Target, the Fe2OG dioxygenase domain of the 2-oxoglutarate-dependent ethylene/succinate-forming enzyme from Pseudomonas syringae pv. pisi: GWHHMRVLRFPPQTSTMSSGIGAHTDYGLLVIAAQDDVGGLYIRPPVEGEKRNRNWLPGESSAGMFEHDDPWTYVTPVQNVWTVFPGDILQFMTCGQLLSTPHKVRLNTRERFACAYFHEP

Starting minibinder: MIRDFPVIDKNGRERTVKAILYKRTENGITVYDIEFIPDKDGSVADIIRGGMALFRNRPSARRLLQ

Folding the sequences together gives this model.
């Protein structure tokens, strides 16, 4: 649908749980992401020549993609600022000229809310 | 479940729209997929503004999302 939104609630980290969502890319065309003031979002800008997964193909996955490979950029929460990045289908449709953006979330000491609006074909 | 979700226009005026929330929890993370019931005056920006204002007020966010 034209107004497809997802809200995520991340718990505060504990001694046994400090991970949030591991590195991955999103499937669609564009992701419009917003977050509260807690923080925890990291994105990875493209590096020329890196091998890319093809999540649109059966059996392929972006899970863990580049998890431990710099450069990871922290997205500082700013009031009324949204983060927009390409998904896998836009990468496919542009023949790789617009690369999908790996992103990950680390848990923080406080509960965190974030939302994403998904533009999909 | 059906909820009244806040939306805020570019001038800061608040209203509510009806939305269907689909709740699930994965690895301790709660995910709410939200379908907005058609509202010809609503825009994506208005929906995002409403959500961000709600989440800055965590007690109100918890009440809406329970």
């Amino acid at each position: 649908g034209w107004h497809h939104m997802r809200v995520l609630r991340f718990p505060p980290q504990t001694s046994t749980m400090s991970s949030g969502i591991g590195a991955h890319t999103d499937y669609g065309l564009l992701v419009i992401a917003a977050q509260d003031d807690v923080g925890g979002l990291y994105i990875r800008p493209p590096v020329e020549g890196e091998k890319r997964n093809r999540n649109w193909l059966p059996g392929e996955s972006s899970a863990g993609m580049f998890e431990h490979d710099d450069p990871w950029t922290y997205v500082t929460p700013v009031q009324n600022v949204w983060t927009v990045f390409p998904g896998d289908i836009l990468q496919f449709m542009t023949c790789g000229q617009l690369l999908s953006t790996p992103h990950k979330v680390r848990l923080n000491t406080r509960e965190r809310f974030a939302c994403a609006y998904f533009h999909e074909p | 479940m059906i909820r009244d979700f806040p939306v805020i226009d570019k001038n800061g005026r608040e209203r509510t729209v009806k939305a269907i929330l689909y709740k699930r929890t994965e690895n301790g993370i709660t995910v709410y997929d939200i379908e907005f019931i058609p509202d010809k005056d609503g825009s994506v920006a208005d929906i995002i503004r409403g959500g961000m204002a709600l989440f800055r007020n965590r007690p109100s966010a918890r009440r809406l999302l329970q």

Every structure described here, and every gain, loss or lack of change in binding, was estimated by computation rather than measured.

## Design 1: positions 44 and 65

The binder received leucine in place of Val44, which touched target Tyr117, and isoleucine in place of Leu65, which touched target Phe113. Predicted binding was about the same, so the starting design remained the incumbent, the best so far. Leu44 also reached target His3, and Ile65 target Val7 and Arg9, without evident benefit.

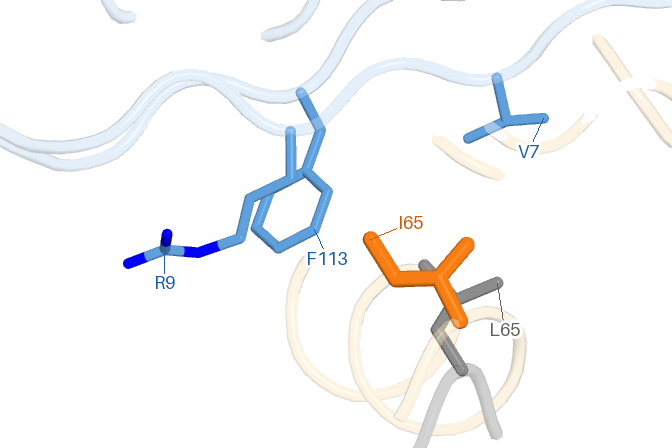
Isoleucine in place of Leu65 near target Val7, Arg9 and Phe113, with the old side chain gray, the new one orange and target residues blue. These views use one predicted model apiece and draw its polar contacts as dashes; only those that persist from model to model count as bonds in the text.

## Design 2: positions 29 and 44

Aspartate went in place of binder Ile29, which lay against target Leu8, Phe10, Gly20 and Ile21, and tryptophan in place of Val44, beside target Tyr117. Predicted binding was far weaker, and the complex could not be modelled reliably. A charge on a nonpolar patch, an oversized ring, or both may have been responsible.

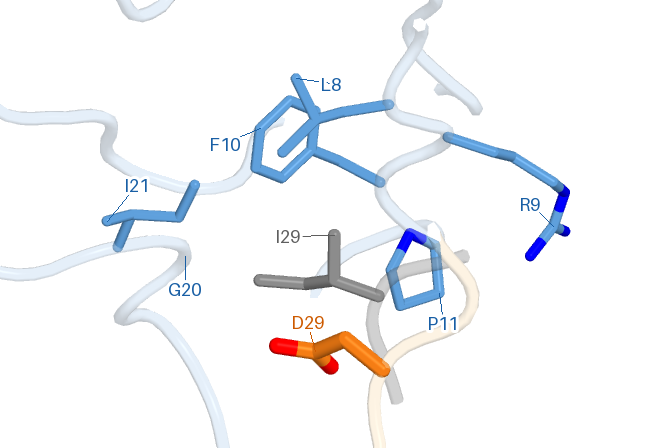
Aspartate in place of Ile29 near target Leu8, Phe10, Gly20 and Ile21.

## Design 3: positions 43 and 56

This binder had alanine in place of Ser43, a loop residue without a consistent target contact, and tyrosine in place of Arg56, which touched target Gln79. Predicted binding held level. Tyr56 kept that contact, suggesting that it did not require a positive charge.

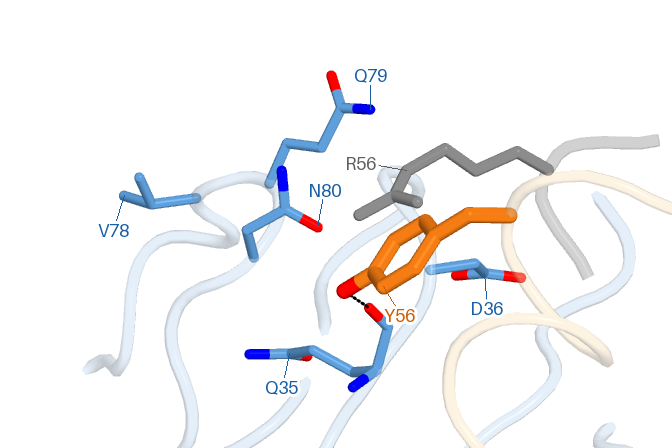
Tyrosine in place of Arg56 near target Gln79 and Asn80.

## Design 4: positions 45 and 61

Tyrosine in place of Ala45 and arginine in place of Ala61 enlarged binder helix residues touching target Trp82 and Phe113, respectively. The pair was predicted to leave binding much as it was. Tyr45 only grazed the tryptophan, while Arg61 stayed against the phenylalanine, so the extra bulk apparently found little to grip.

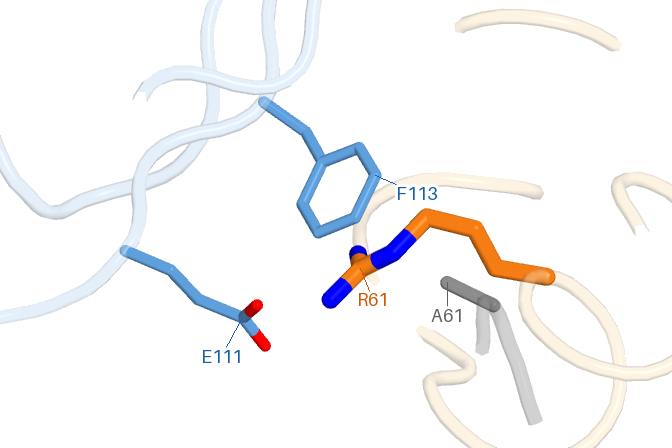
Arginine in place of Ala61 near target Glu111 and Phe113.

## Design 5: positions 32 and 52

The binder took serine in place of Tyr32, which met target Val7 through both backbone and side chain, and isoleucine in place of Met52, which touched target Ala34. Predicted binding hardly moved. Ser32 kept the backbone hydrogen bond, and Ile52 leaned on target Trp82 instead. The tyrosine ring seemed dispensable.

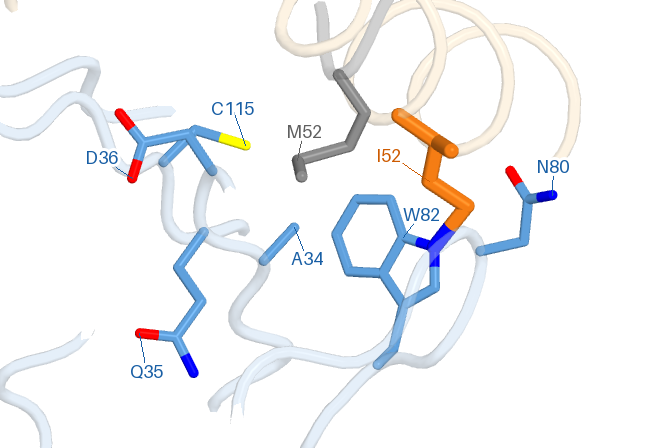
Isoleucine in place of Met52 near target Ala34 and Trp82.

## Design 6: positions 40 and 48

Glutamate stood in place of binder Lys40, a loop residue with no lasting target contact, and valine in place of Ile48, which touched target Ile32 and Trp82. Predicted binding was similar to the incumbent's. The shorter Val48 only brushed target Met5, Trp82 and Tyr117; the contacts did not explain why looser packing was tolerated.

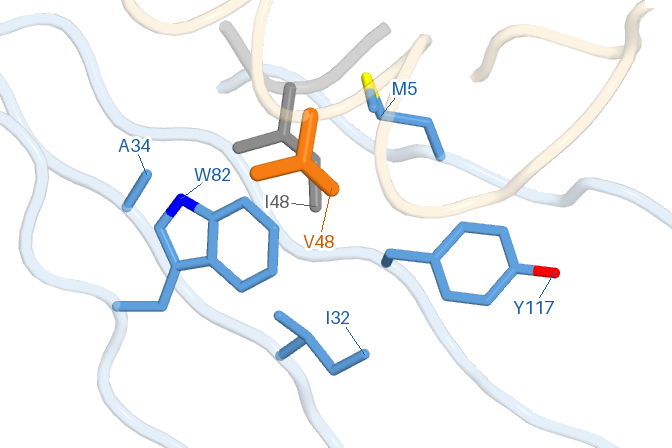
Valine in place of Ile48 near target Met5, Ile32, Trp82 and Tyr117.

## Design 7: positions 34 and 62

The replacements were glutamate in place of binder Ile34, which rested on target Met5 and Val7, and methionine in place of Arg62, which formed a salt bridge with target Glu111. They were predicted to impair binding. Glu34 retained only a backbone hydrogen bond to target Met5, and Met62 traded the bridge for contact with target Phe113. Either the lost packing or the lost charge pair could have mattered.

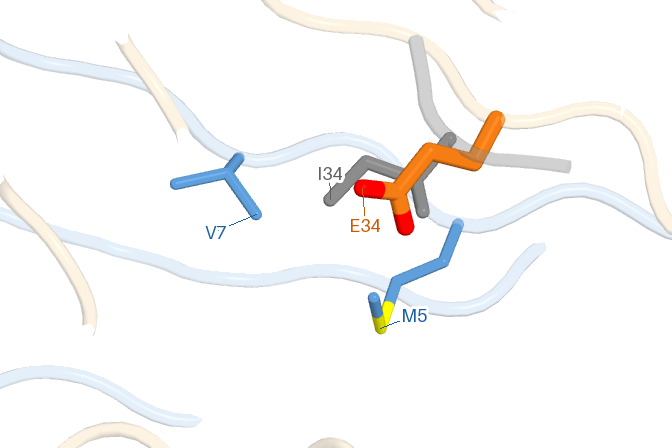
Glutamate in place of Ile34 near target Met5 and Val7.

## Design 8: positions 29 and 58

Glutamine went in place of binder Ile29, on the patch around target Phe10, and methionine in place of Arg58, which formed salt bridges with target Asp36 and Asp37. Predicted binding was weaker. Gln29 still touched target Phe10 and hydrogen-bonded to the backbone of target Gly20, while Met58 met only target Phe113. Reduced nonpolar contact and the missing salt bridges were both plausible causes.

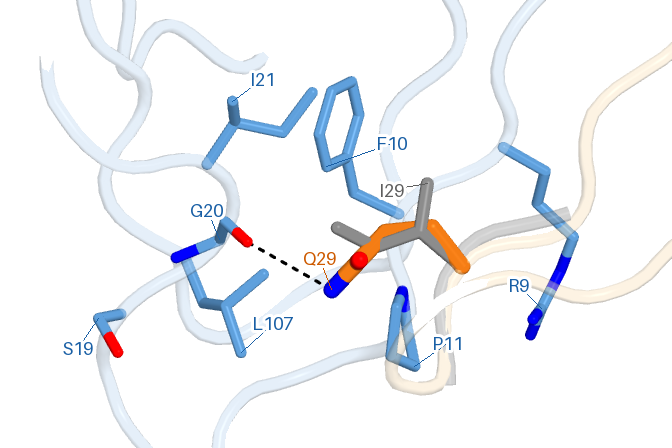
Glutamine in place of Ile29 near target Phe10, Gly20 and Ile21.

## Design 9: positions 27, 33 and 36

The binder carried glutamate in place of Asn27, which grazed target Met17; proline in place of Asp33, salt-bridged to target Arg6; and valine in place of Phe36, which lay against target His3 and Met5. Predicted binding became much weaker, and no dependable binding arrangement emerged. Proline lacks a backbone NH and may have distorted the binder's third strand, which paired with the target, though its effect was not isolated.

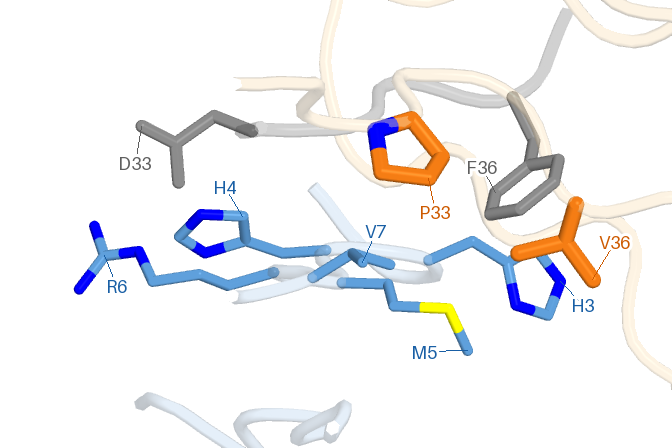
Proline in place of Asp33 and valine in place of Phe36, overlaid on the incumbent's pose, beside target His3 through Val7.

## Design 10: positions 29, 45 and 62

Leucine in place of Ile29, arginine in place of Ala45 and lysine in place of Arg62 altered binder residues contacting target Phe10, Trp82 and Glu111, respectively. The predicted effect on binding was neutral. Leu29 touched target Phe10 and Ile21, Arg45 found no regular partner, and Lys62 preserved the salt bridge. The conservative replacements probably retained the chemistry that mattered.

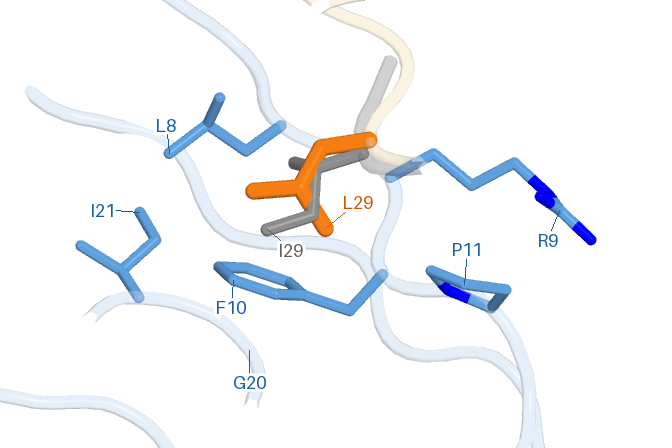
Leucine in place of Ile29 near target Phe10 and Ile21.

## Design 11: positions 52 and 56

The binder's first helix received serine in place of both Met52, which touched target Ala34, and Arg56, which touched target Gln79. Predicted binding was essentially unchanged. Ser52 met target Trp82, and Ser56 skimmed target Gln79 and Asn80, suggesting that neither long side chain was essential.

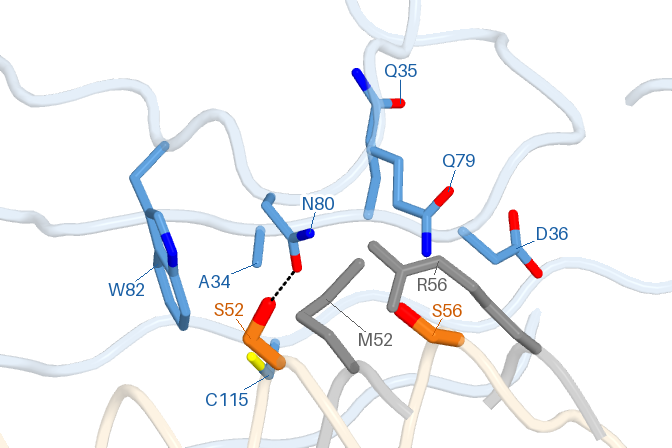
Serine in place of Met52 and Arg56 near target Ala34, Gln79, Asn80 and Trp82.

## Design 12: positions 33 and 35

Tryptophan stood in place of binder Asp33, the partner of target Arg6, and glutamine in place of Glu35, which brushed target His3. This combination was predicted to impair binding. Trp33 lay against the arginine without balancing its charge, and binder Gln35 touched target Trp2. The new packing probably failed to make up for the salt bridge.

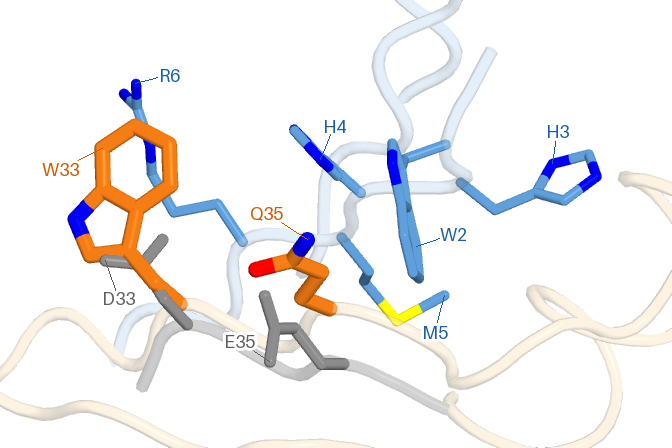
Tryptophan in place of Asp33 and glutamine in place of Glu35 near target Trp2, His3 and Arg6.

## Design 13: positions 29 and 32

The binder took valine in place of Ile29, on the target's Phe10 patch, and alanine in place of Tyr32, beside target Val7. Predicted binding was stronger, and this design became the incumbent. Val29 touched target Phe10 and Gly20, Ala32 kept the backbone hydrogen bond, and binder Leu65 reached target Arg9. Both new side chains made less contact than the old ones, leaving the gain without a clear explanation.

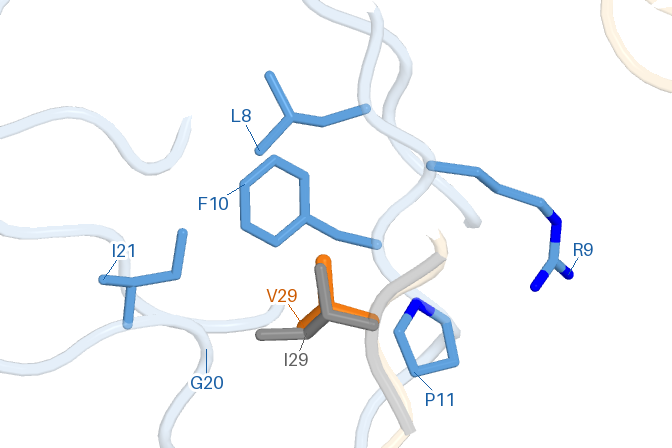
Valine in place of Ile29 near target Phe10 and Gly20.

## Design 14: positions 34 and 62

Serine went in place of binder Ile34, which covered target Met5 and Val7, and lysine in place of Arg62, paired with target Glu111. Predicted binding was weaker than the new incumbent's. Ser34 held its backbone hydrogen bond but lost the side-chain packing, whereas Lys62 kept the salt bridge. Since lysine had been tolerated in design 10, losing the isoleucine was the likelier cause.

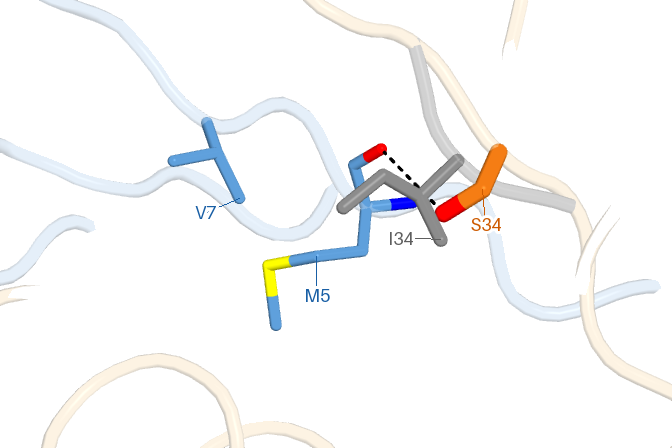
Serine in place of Ile34 near target Met5 and Val7.

## Design 15: positions 27 and 62

This binder had isoleucine in place of Asn27, at the edge of target Met17, and valine in place of Arg62, the partner of target Glu111. The pair was predicted to impair binding severely. Ile27 settled against the methionine and Val62 against target Phe113, but the salt bridge disappeared. As in design 7, the missing charge was a likely contributor.

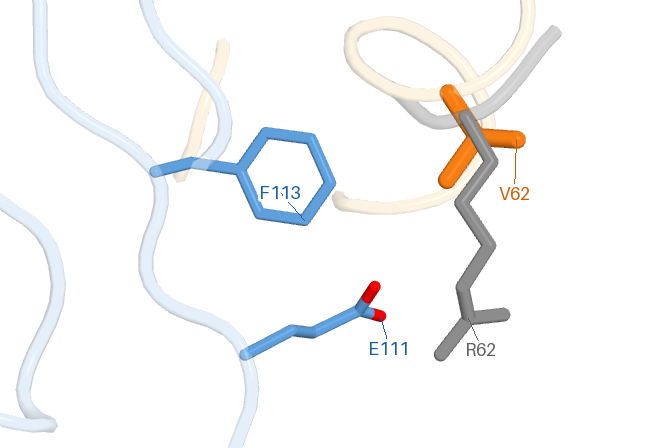
Valine in place of Arg62 near target Glu111 and Phe113.

## Design 16: positions 29 and 55

Isoleucine returned in place of binder Val29, beside target Phe10 and Gly20, with leucine in place of Phe55, which touched target Val7, Phe113, Ala114 and Cys115. Together they were predicted to improve binding, and both were carried forward. Ile29 matched valine's contacts. Leu55 left target Val7, now met by binder Leu54, and added target Ala34 and Gln35. Leucine may have fitted this surface better than a flat ring, although it was not tested alone.

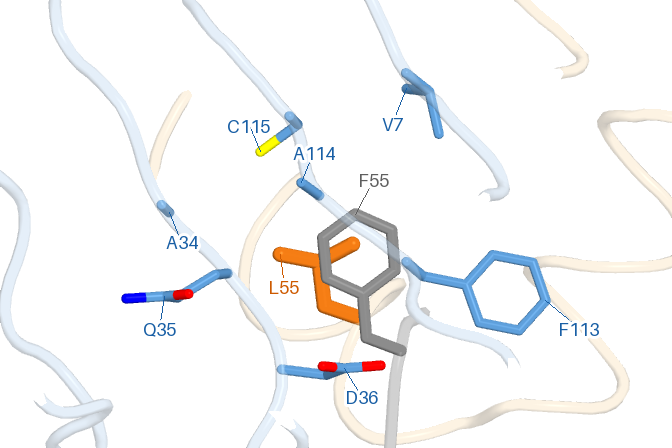
Leucine in place of Phe55 near target Ala34, Gln35, Phe113 and Cys115.

## Design 17: positions 54 and 62

The replacements were glycine in place of binder Leu54, which touched target Val7, and alanine in place of Arg62, which contacted target Glu111 and Phe113. Far weaker predicted binding followed. Gly54 made no persistent contact, and Ala62 kept only the phenylalanine. Loss of the salt bridge and of packing probably contributed, and glycine may also have loosened the helix.

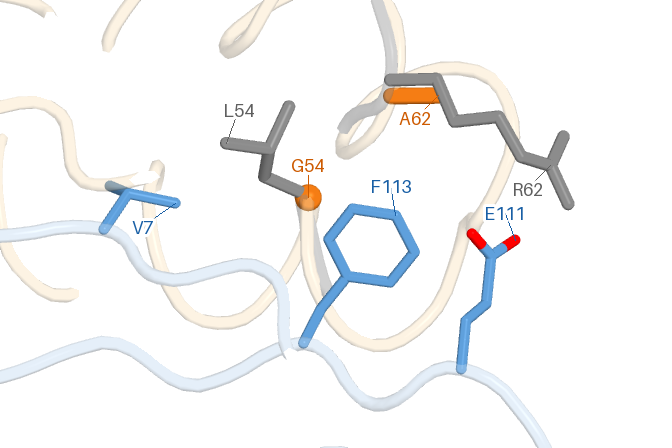
Alanine in place of Arg62 and glycine in place of Leu54 near target Val7, Glu111 and Phe113.

## Design 18: positions 30 and 31

The binder received aspartate in place of Thr30, whose backbone paired with target Arg9, and isoleucine in place of Val31, which touched target Arg6 and Leu8. Predicted binding stayed about level. Asp30 added a salt bridge to target Arg9, while Ile31 lost target Leu8. Lost packing here and elsewhere may have offset the new charge pair.

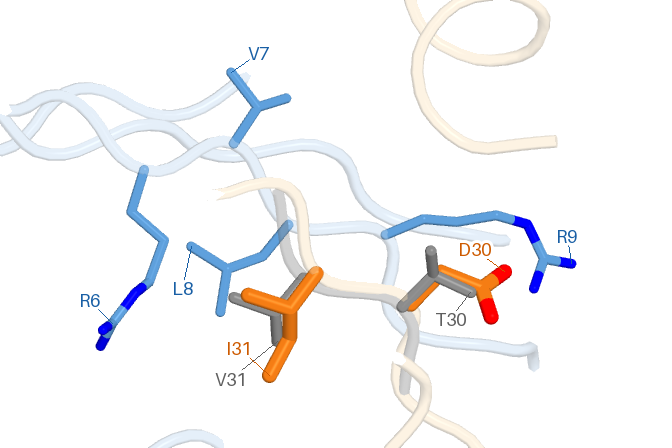
Aspartate in place of Thr30 and isoleucine in place of Val31 near target Arg6, Leu8 and Arg9.

## Design 19: positions 30, 42 and 48

The binder carried tryptophan in place of Thr30, paired with target Arg9; isoleucine in place of Gly42, whose backbone hydrogen-bonded to target His3; and leucine in place of Ile48, against target Ile32, Trp82 and Tyr117. Predicted binding was stronger, making this the incumbent. Trp30 kept the backbone pairing and added packing against the arginine, Ile42 only grazed the histidine, and Leu48 retained isoleucine's partners. Aromatic rings often sit favorably against arginine, which may have helped, but no replacement could be credited individually.

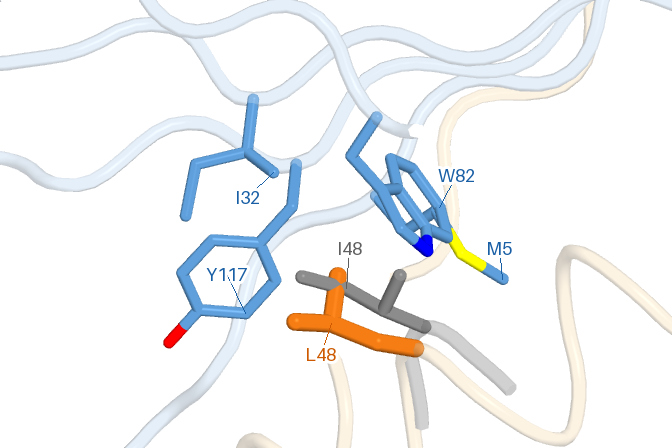
Leucine in place of Ile48 near target Ile32, Trp82 and Tyr117.

## What the predictions favored

Design 19 was the best overall, with far stronger predicted binding than the start. It differed from the starting binder by Trp30, Ala32, Ile42, Leu48 and Leu55.

Final sequence: MIRDFPVIDKNGRERTVKAILYKRTENGIWVADIEFIPDKDISVADILRGGMALLRNRPSARRLLQ

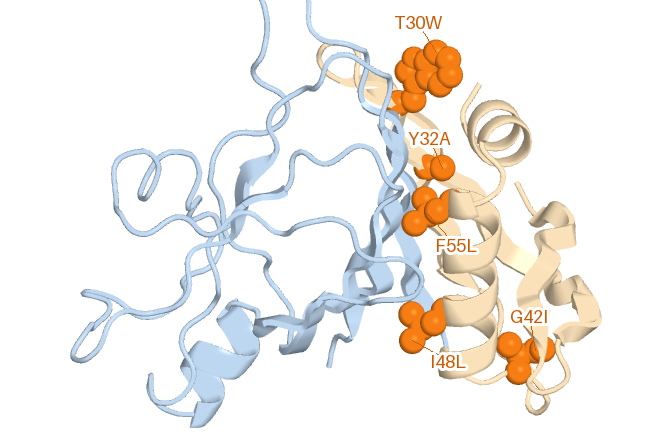
The whole final complex, with the target pale blue, the binder pale orange and side chains that differ from the start as orange spheres.

The predictions favored a binder strand whose backbone at positions 30, 32, 34 and 36 paired with target Arg9, Val7, Met5 and His3. Along it, they favored an aliphatic residue at 29 against target Phe10, aspartate at 33 opposite target Arg6, and isoleucine at 34 over target Met5. A small residue sufficed at 32, and tryptophan fitted at 30.

On the binder's helices, the best model placed Leu48 against target Ile32, Trp82 and Tyr117, and Leu55 between target Ala34 and Phe113. A positive side chain at 62 facing target Glu111 was the most consistent preference, since every design without one had weaker predicted binding. Arginine at 58 near target Asp36 had more limited support, while positions 45, 52 and 56 tolerated varied chemistry.

Because replacements always came in groups, these preferences remained inferences. The predictions argued against polar residues at binder positions 29 and 34 and against removing the charges at 33, 58 and 62. Proline in the pairing strand, glycine at 54 and tryptophan at 44 also appeared best avoided.